The target is a bacterial AMP-binding protein.

Target sequence: MRSTTSGRPFRGIEVQIRDFESGDVVPVWERGEIWCRGFNVFEGYYKDPVKTAECFDDEGWFNTGDIGRMDADGRVGYLGRVKDMLKVGGENVAAVEIESYLQTHEAVAIAQVVGIPDERYVEVPAAFVELMPGAEVAEGELISYCKGQIASFKVPRYVRFVQEWPISATKIQKFRLQEQLCTELDLT

Starting binder sequence: SPEKAKERAKRFLRRMEKIVDKLEKLDESDDEERASLIFRLRSQARPVLYRLGEQHLAEILYARFAFQAFQDGELSREQFREVISEILEVVEEQ

Modelled complex:
Amino acid sequence: MRSTTSGRPFRGIEVQIRDFESGDVVPVWERGEIWCRGFNVFEGYYKDPVKTAECFDDEGWFNTGDIGRMDADGRVGYLGRVKDMLKVGGENVAAVEIESYLQTHEAVAIAQVVGIPDERYVEVPAAFVELMPGAEVAEGELISYCKGQIASFKVPRYVRFVQEWPISATKIQKFRLQEQLCTELDLT
Amino acid sequence: SPEKAKERAKRFLRRMEKIVDKLEKLDESDDEERASLIFRLRSQARPVLYRLGEQHLAEILYARFAFQAFQDGELSREQFREVISEILEVVEEQ
């Protein structure tokens, strides 16, 4: 990677997509973990050299914990995490795609999408939504908001509003949302 | 558009700074509020990352790593803001 021209040693942020097991950089178009490198200031502010070595590999790369794919021009697409992929009628669907679209709606503060078992499609998407303060929207309106705007198999089959999220520490427990809806739908 | 992607990235980075400010004001006994703030920030980050596509993705992922370092006590609030300020410059230059 080349140096900067304005007296700074490095500029920008470099990205690699690495294989989950080997850690080798994968060919373009193949999925892998997103690793990043850059920013001398950030690396220089880490207080503990031992923890710095634990967070970065020998060449200064860190694992973001997310999945991505790089194209031939070096552009990287974000694919979320493996456990957030749904299989809807044989199609792989990233929950983040549906969550992202729902969050374009003015009334939606947070959307969390899970898969719900379905006899026909294996899984169908279900969206759990926290509304903006004071906002009002019917569940069916959010389903209609998605129709014709995203692929039909990605349109949530179910929408439910949430006021309290099932959080352990700082992480949402999506399986609890699945259990709640499965119980409601008598699928257990 | 490139301009909308830049605006989204900057808005998210500034929101992240505000959340760090709030986290610094919390008492050690405010575990529920701390967890809620972090969850909300993380839940809002994923749609931003998805909508950015290839534009500014690395910058936002780097900011998330800095936020984790702040949570882990490896960066002070001031150090975190310096990292975000540099990332904002990179985003602006693109």

All structures and outcomes described here are computational predictions, and real binding may differ.

The variant F39Y/P47H/E86Y is expected to be a much weaker binder than the starting design. Originally, binder F39 lies against the target's I110, W165, I167 and I172, P47 meets target S100 and Q103, and E86 touches the target's own F39. The variant cannot be placed reliably on the target, so its contacts give no explanation. The starting design remains the baseline.

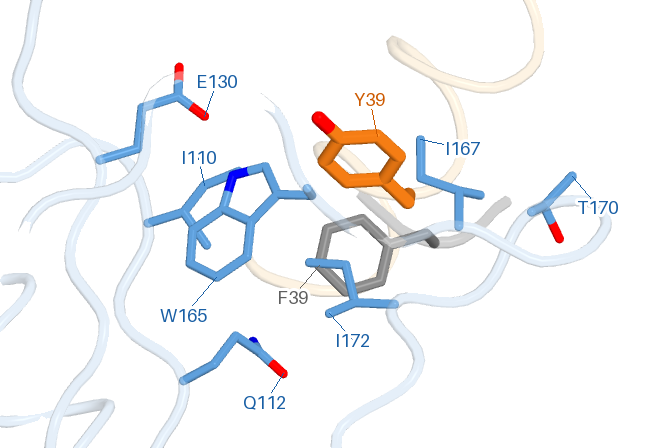
F39Y, with the old side chain in gray, the new one in orange and target residues, including I110, W165, I167 and I172, in blue. These views use one predicted model apiece and draw its polar contacts as dashes; some don't hold up in repeat predictions, and the text doesn't count them.

R51N/E74Y/S76H is predicted to leave stability about unchanged. Binder position 51 exchanges contact with target T104 for a marginal one with S100. In a binder loop, Y74 keeps contact with target K51, trades Y46 for Y45 and removes a negative charge near D48. Position 76 makes no lasting contact either way. The mutations are not kept.

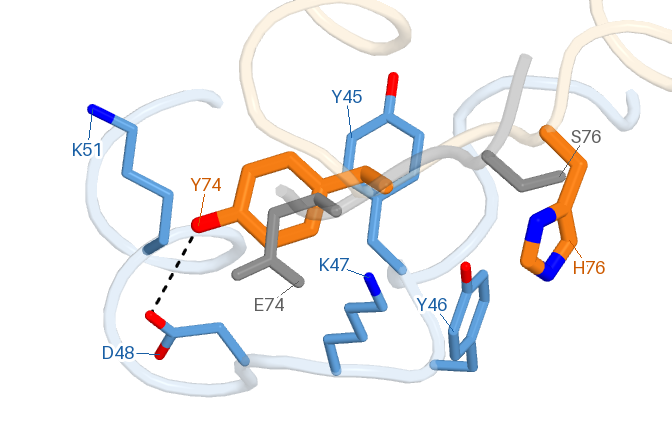
E74Y/S76H beside target Y45, Y46, D48 and K51.

R8T/R46D/E54P is predicted to stabilize the complex and becomes the baseline. In binder helix 2, R46 formed a salt bridge with target E99, whereas the shorter D46 rests against target Y78 and hydrogen-bonds to it. P54 retains the contact with target R75 and may stiffen its loop, while position 8 stays out of steady contact. The gain comes despite the loss of binder S43's hydrogen bond to target Q112, and cannot be assigned to one mutation.

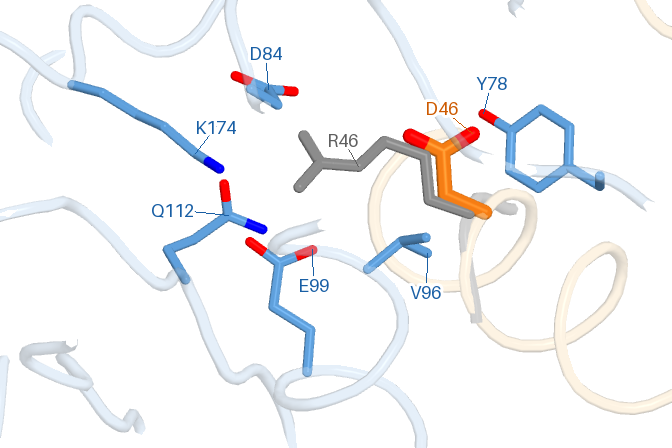
R46D with target residues including Y78 and E99.

With R42E/P47V, the design is expected to be a much stronger binder. Binder R42 had no steady partner in the baseline, but E42 forms a salt bridge with target K171. V47 keeps the contact with target S100, loses Q103, and restores a backbone NH that may regularize helix 2. One turn along, binder R51 gains hydrogen bonds to the side chain and backbone of S100. Charge pairing and helix geometry could both contribute, and both mutations are carried forward.

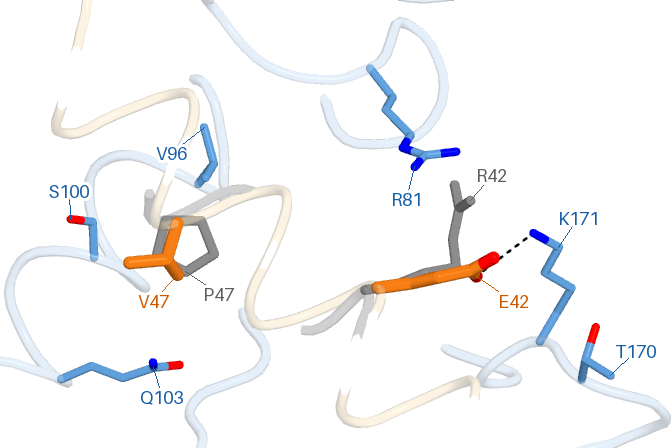
R42E/P47V with target residues including S100, Q103 and K171.

E42R/L49F/L75A is predicted to destabilize the complex and is discarded. Restoring arginine at binder position 42 removes the K171 salt bridge and puts a positive charge beside target R81. F49 still meets target Y78, but A75 no longer reaches target F42 and Y45. The binder shifts, and D46 loses its hydrogen bond to Y78. Charge repulsion and lost hydrophobic contact are both plausible causes.

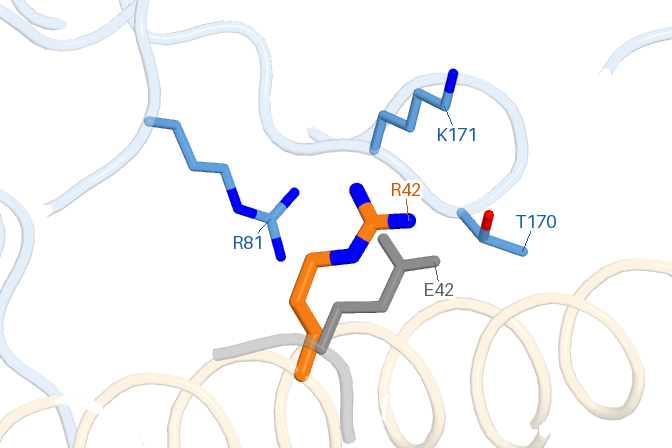
E42R near target R81, T170 and K171.

A stronger binder is expected from S43H/E74R, which becomes the baseline. Binder S43 only grazed the target, whereas the larger H43 lies against target E99 and hydrogen-bonds to Q103, Q112 and the backbone of A111. R74 stays against target Y46 and K51, but replaces a salt bridge to K51 with a like-charge approach. The contacts suggest that histidine drives the gain, although it is not tested alone.

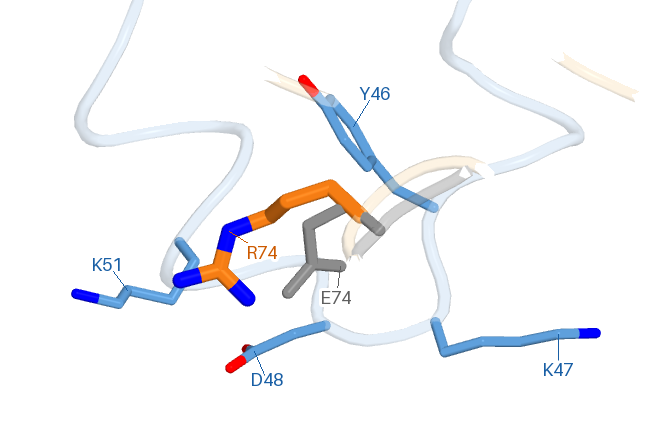
E74R beside target Y46, K47, D48 and K51.

L49Y/A58N is expected to give a weaker binder and is not retained. Binder Y49 touches target Y78 as leucine did, and N58 in helix 3 adds target F10 to the existing I13 contact. However, the binder moves, losing the hydrogen bonds from R51 to target S100 and the contact between its Y62 and target I13. The larger, more polar side chains may fit these hydrophobic sites poorly.

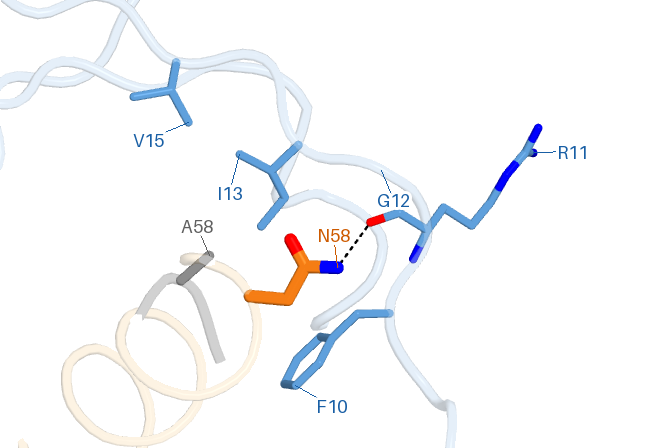
A58N with target residues including F10 and I13.

Y50W/R64H/E82V is predicted to destabilize the complex greatly, so the baseline stands. Binder Y50 lay against target V96 and E97, and W50 extends to Y78, L79, A94 and S100 as well. H64 loses the arginine's salt bridge with target D66, and V82 gives up a faint contact with target Y45. The binder is displaced, breaking the hydrogen bonds of its D46 and R51. Tryptophan's wider footprint evidently does not offset these losses, and its bulk may contribute to them.

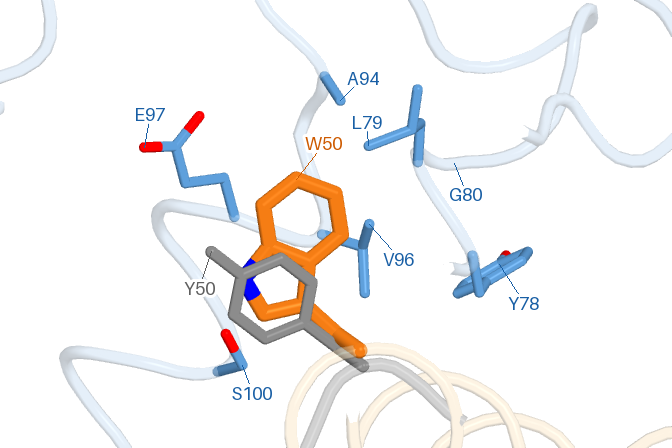
Y50W among target residues including Y78, L79, V96 and E97.

No appreciable change in stability is predicted for Y50F/R74K, and it is not adopted. Binder F50 preserves the contacts with target V96 and E97 and adds Y78, suggesting that the tyrosine hydroxyl is dispensable. K74 keeps target Y46 but withdraws from K51.

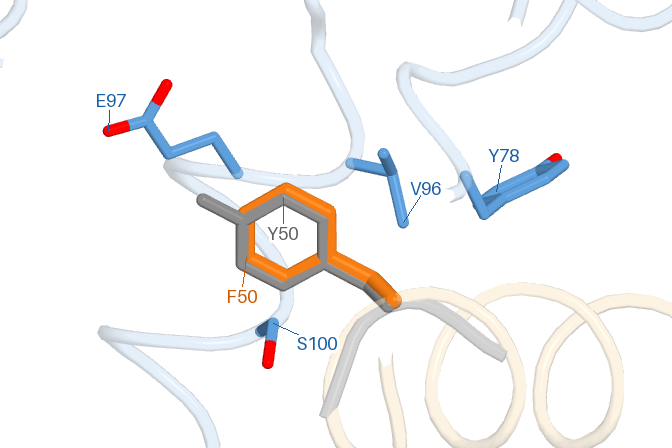
Y50F beside target Y78, V96, E97 and S100.

The variant I38Q/R64Q is expected to be a weaker binder and is dropped. Binder Q38 maintains the contact with target T170, though with a polar side chain. Q64 replaces the salt bridge to target D66 with a hydrogen bond, and the binder shifts, losing the hydrogen bonds of D46 and R51. The charge pair may therefore be worth more than relief from the repulsion between binder R64 and target R81, although I38Q could share the cost.

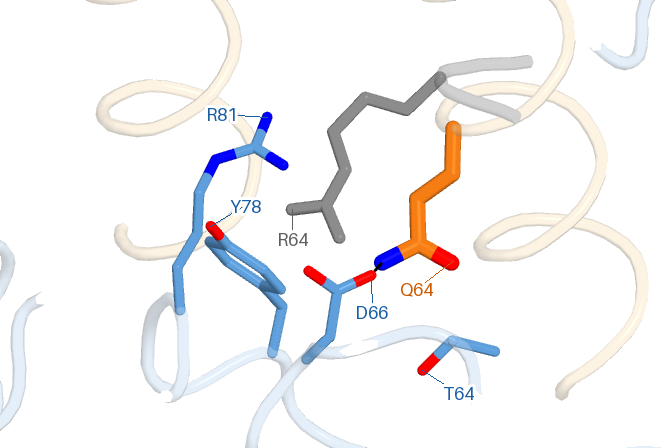
R64Q near target T64, D66, Y78 and R81.

Marked destabilization is predicted for Y50H/R64M, leaving the baseline unchanged. Binder H50 still touches target V96 and E97 and adds S100, but offers a smaller, more polar ring. M64 cannot pair with target D66 and makes no persistent contact. Every variant so far that replaces R64 fares worse, which points to the salt bridge without isolating it.

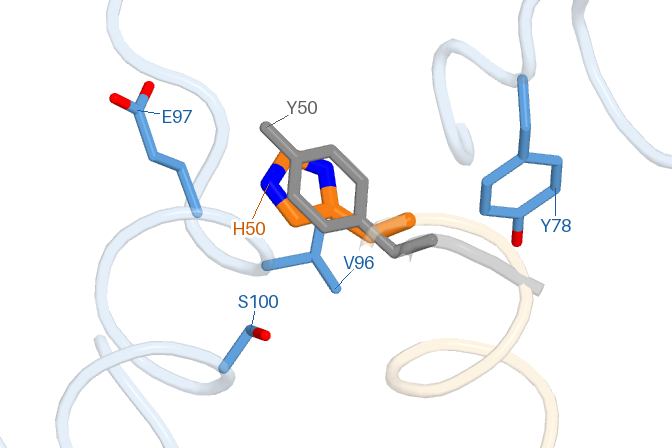
Y50H beside target Y78, V96, E97 and S100.

Y62S/E86D is predicted to destabilize the complex and is set aside. Binder Y62 in helix 3 sits against a hydrophobic patch formed by target I13, V41, F42 and F62, whereas S62 only brushes F10 and V41. D86 loses just a marginal contact with target R8. The binder repositions, and the missing aromatic ring is the likelier cause.

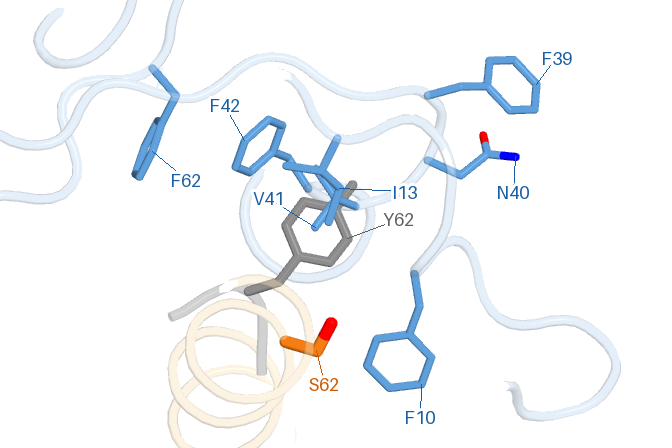
Y62S with target residues including I13, V41, F42 and F62.

A weaker binder is expected from R51Y/L75F, and neither mutation is kept. Binder Y51 gives up the arginine's hydrogen bonds to target S100 and only skims T104. F75, though hydrophobic, loses leucine's contacts with target F42 and Y45, and the binder shifts. Since A75 also lost these contacts, the site seems to depend on leucine's size and shape.

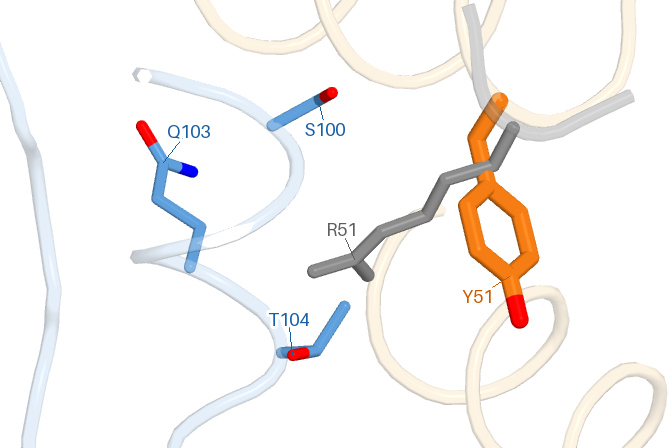
R51Y near target S100, Q103 and T104.

F39Y/R74K is predicted to destabilize the complex, and the baseline is retained. Binder Y39 stays against target W165, I167 and I172 but loses I110 and Q112, while K74 makes only faint contacts. Because R74K was tolerated alongside Y50F, F39Y is the likelier cause, perhaps because its hydroxyl is poorly accommodated in this largely nonpolar site.

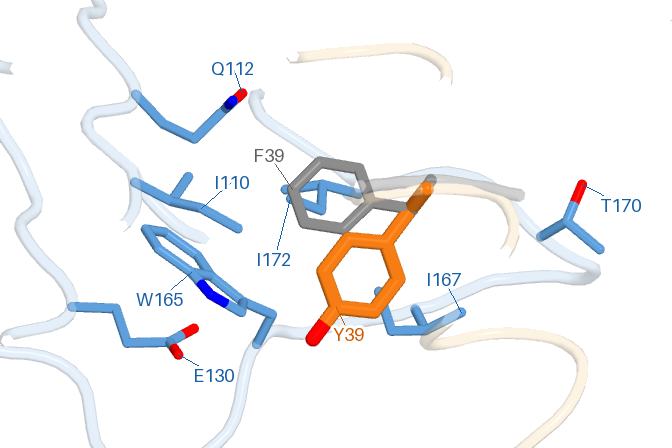
F39Y among target residues including I110, Q112, W165, I167 and I172.

With Y62T/E89Y, the design is expected to be a weaker binder, and the variant is discarded. Binder T62 touches target V41, F42 and Y45 but loses I13 and F62, and nearby binder F65 loses target F56. Y89 forfeits a salt bridge with target R8. Either mutation may contribute, though the result agrees with Y62S in suggesting that a small polar residue cannot cover this patch.

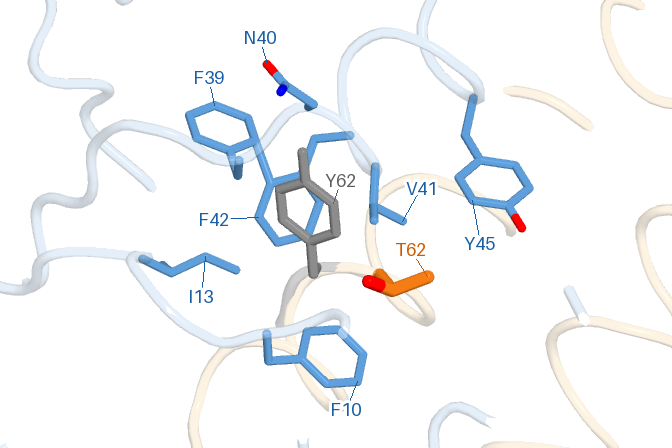
Y62T with target residues including I13, V41, F42 and Y45.

The best design overall carries R8T/R42E/S43H/R46D/P47V/E54P/E74R. It has a confidently modelled interface and is expected to be a much stronger binder than the starting design.

Final binder sequence: SPEKAKETAKRFLRRMEKIVDKLEKLDESDDEERASLIFRLEHQADVVLYRLGPQHLAEILYARFAFQAFQDGRLSREQFREVISEILEVVEEQ

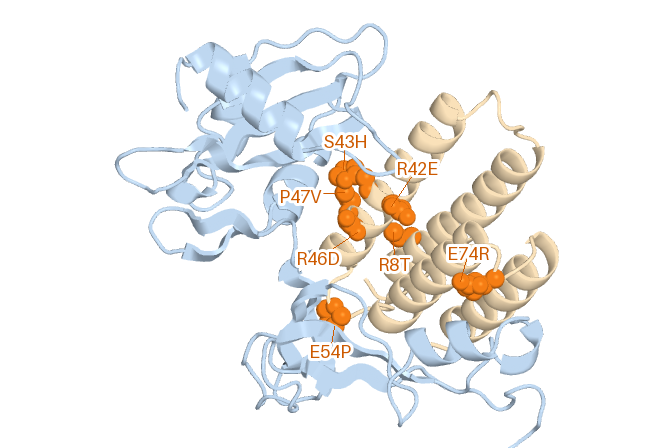
The final complex, with the target in pale blue, the binder in pale orange and side chains that differ from the start as orange spheres.

For this target, the predictions favor hydrophobic anchors at separate sites, although the evidence comes from combined mutations. Binder position 39 suits phenylalanine against target I110, W165, I167 and I172, and position 50 suits tyrosine or phenylalanine against V96 and E97. The patch around target F42 takes a large aromatic residue at binder position 62 and leucine at 75. Binder L61 and F65 extend this hydrophobic face, but no variant tests them.

Between the anchors, the predictions favor matched polar groups. Acidic binder residues at 42 and 46 pair with target K171 and R81, respectively, and D46 also hydrogen-bonds to Y78. Binder H43 reaches target Q103, A111 and Q112, R51 engages S100 with valine replacing proline at nearby position 47, and R64 pairs with D66. Position 74 appears comparatively tolerant. The predictions argue against tyrosine at 39, a positive charge at 42, tryptophan or histidine at 50, aromatic residues at 49, small polar residues at 62, and loss of the arginine at 64.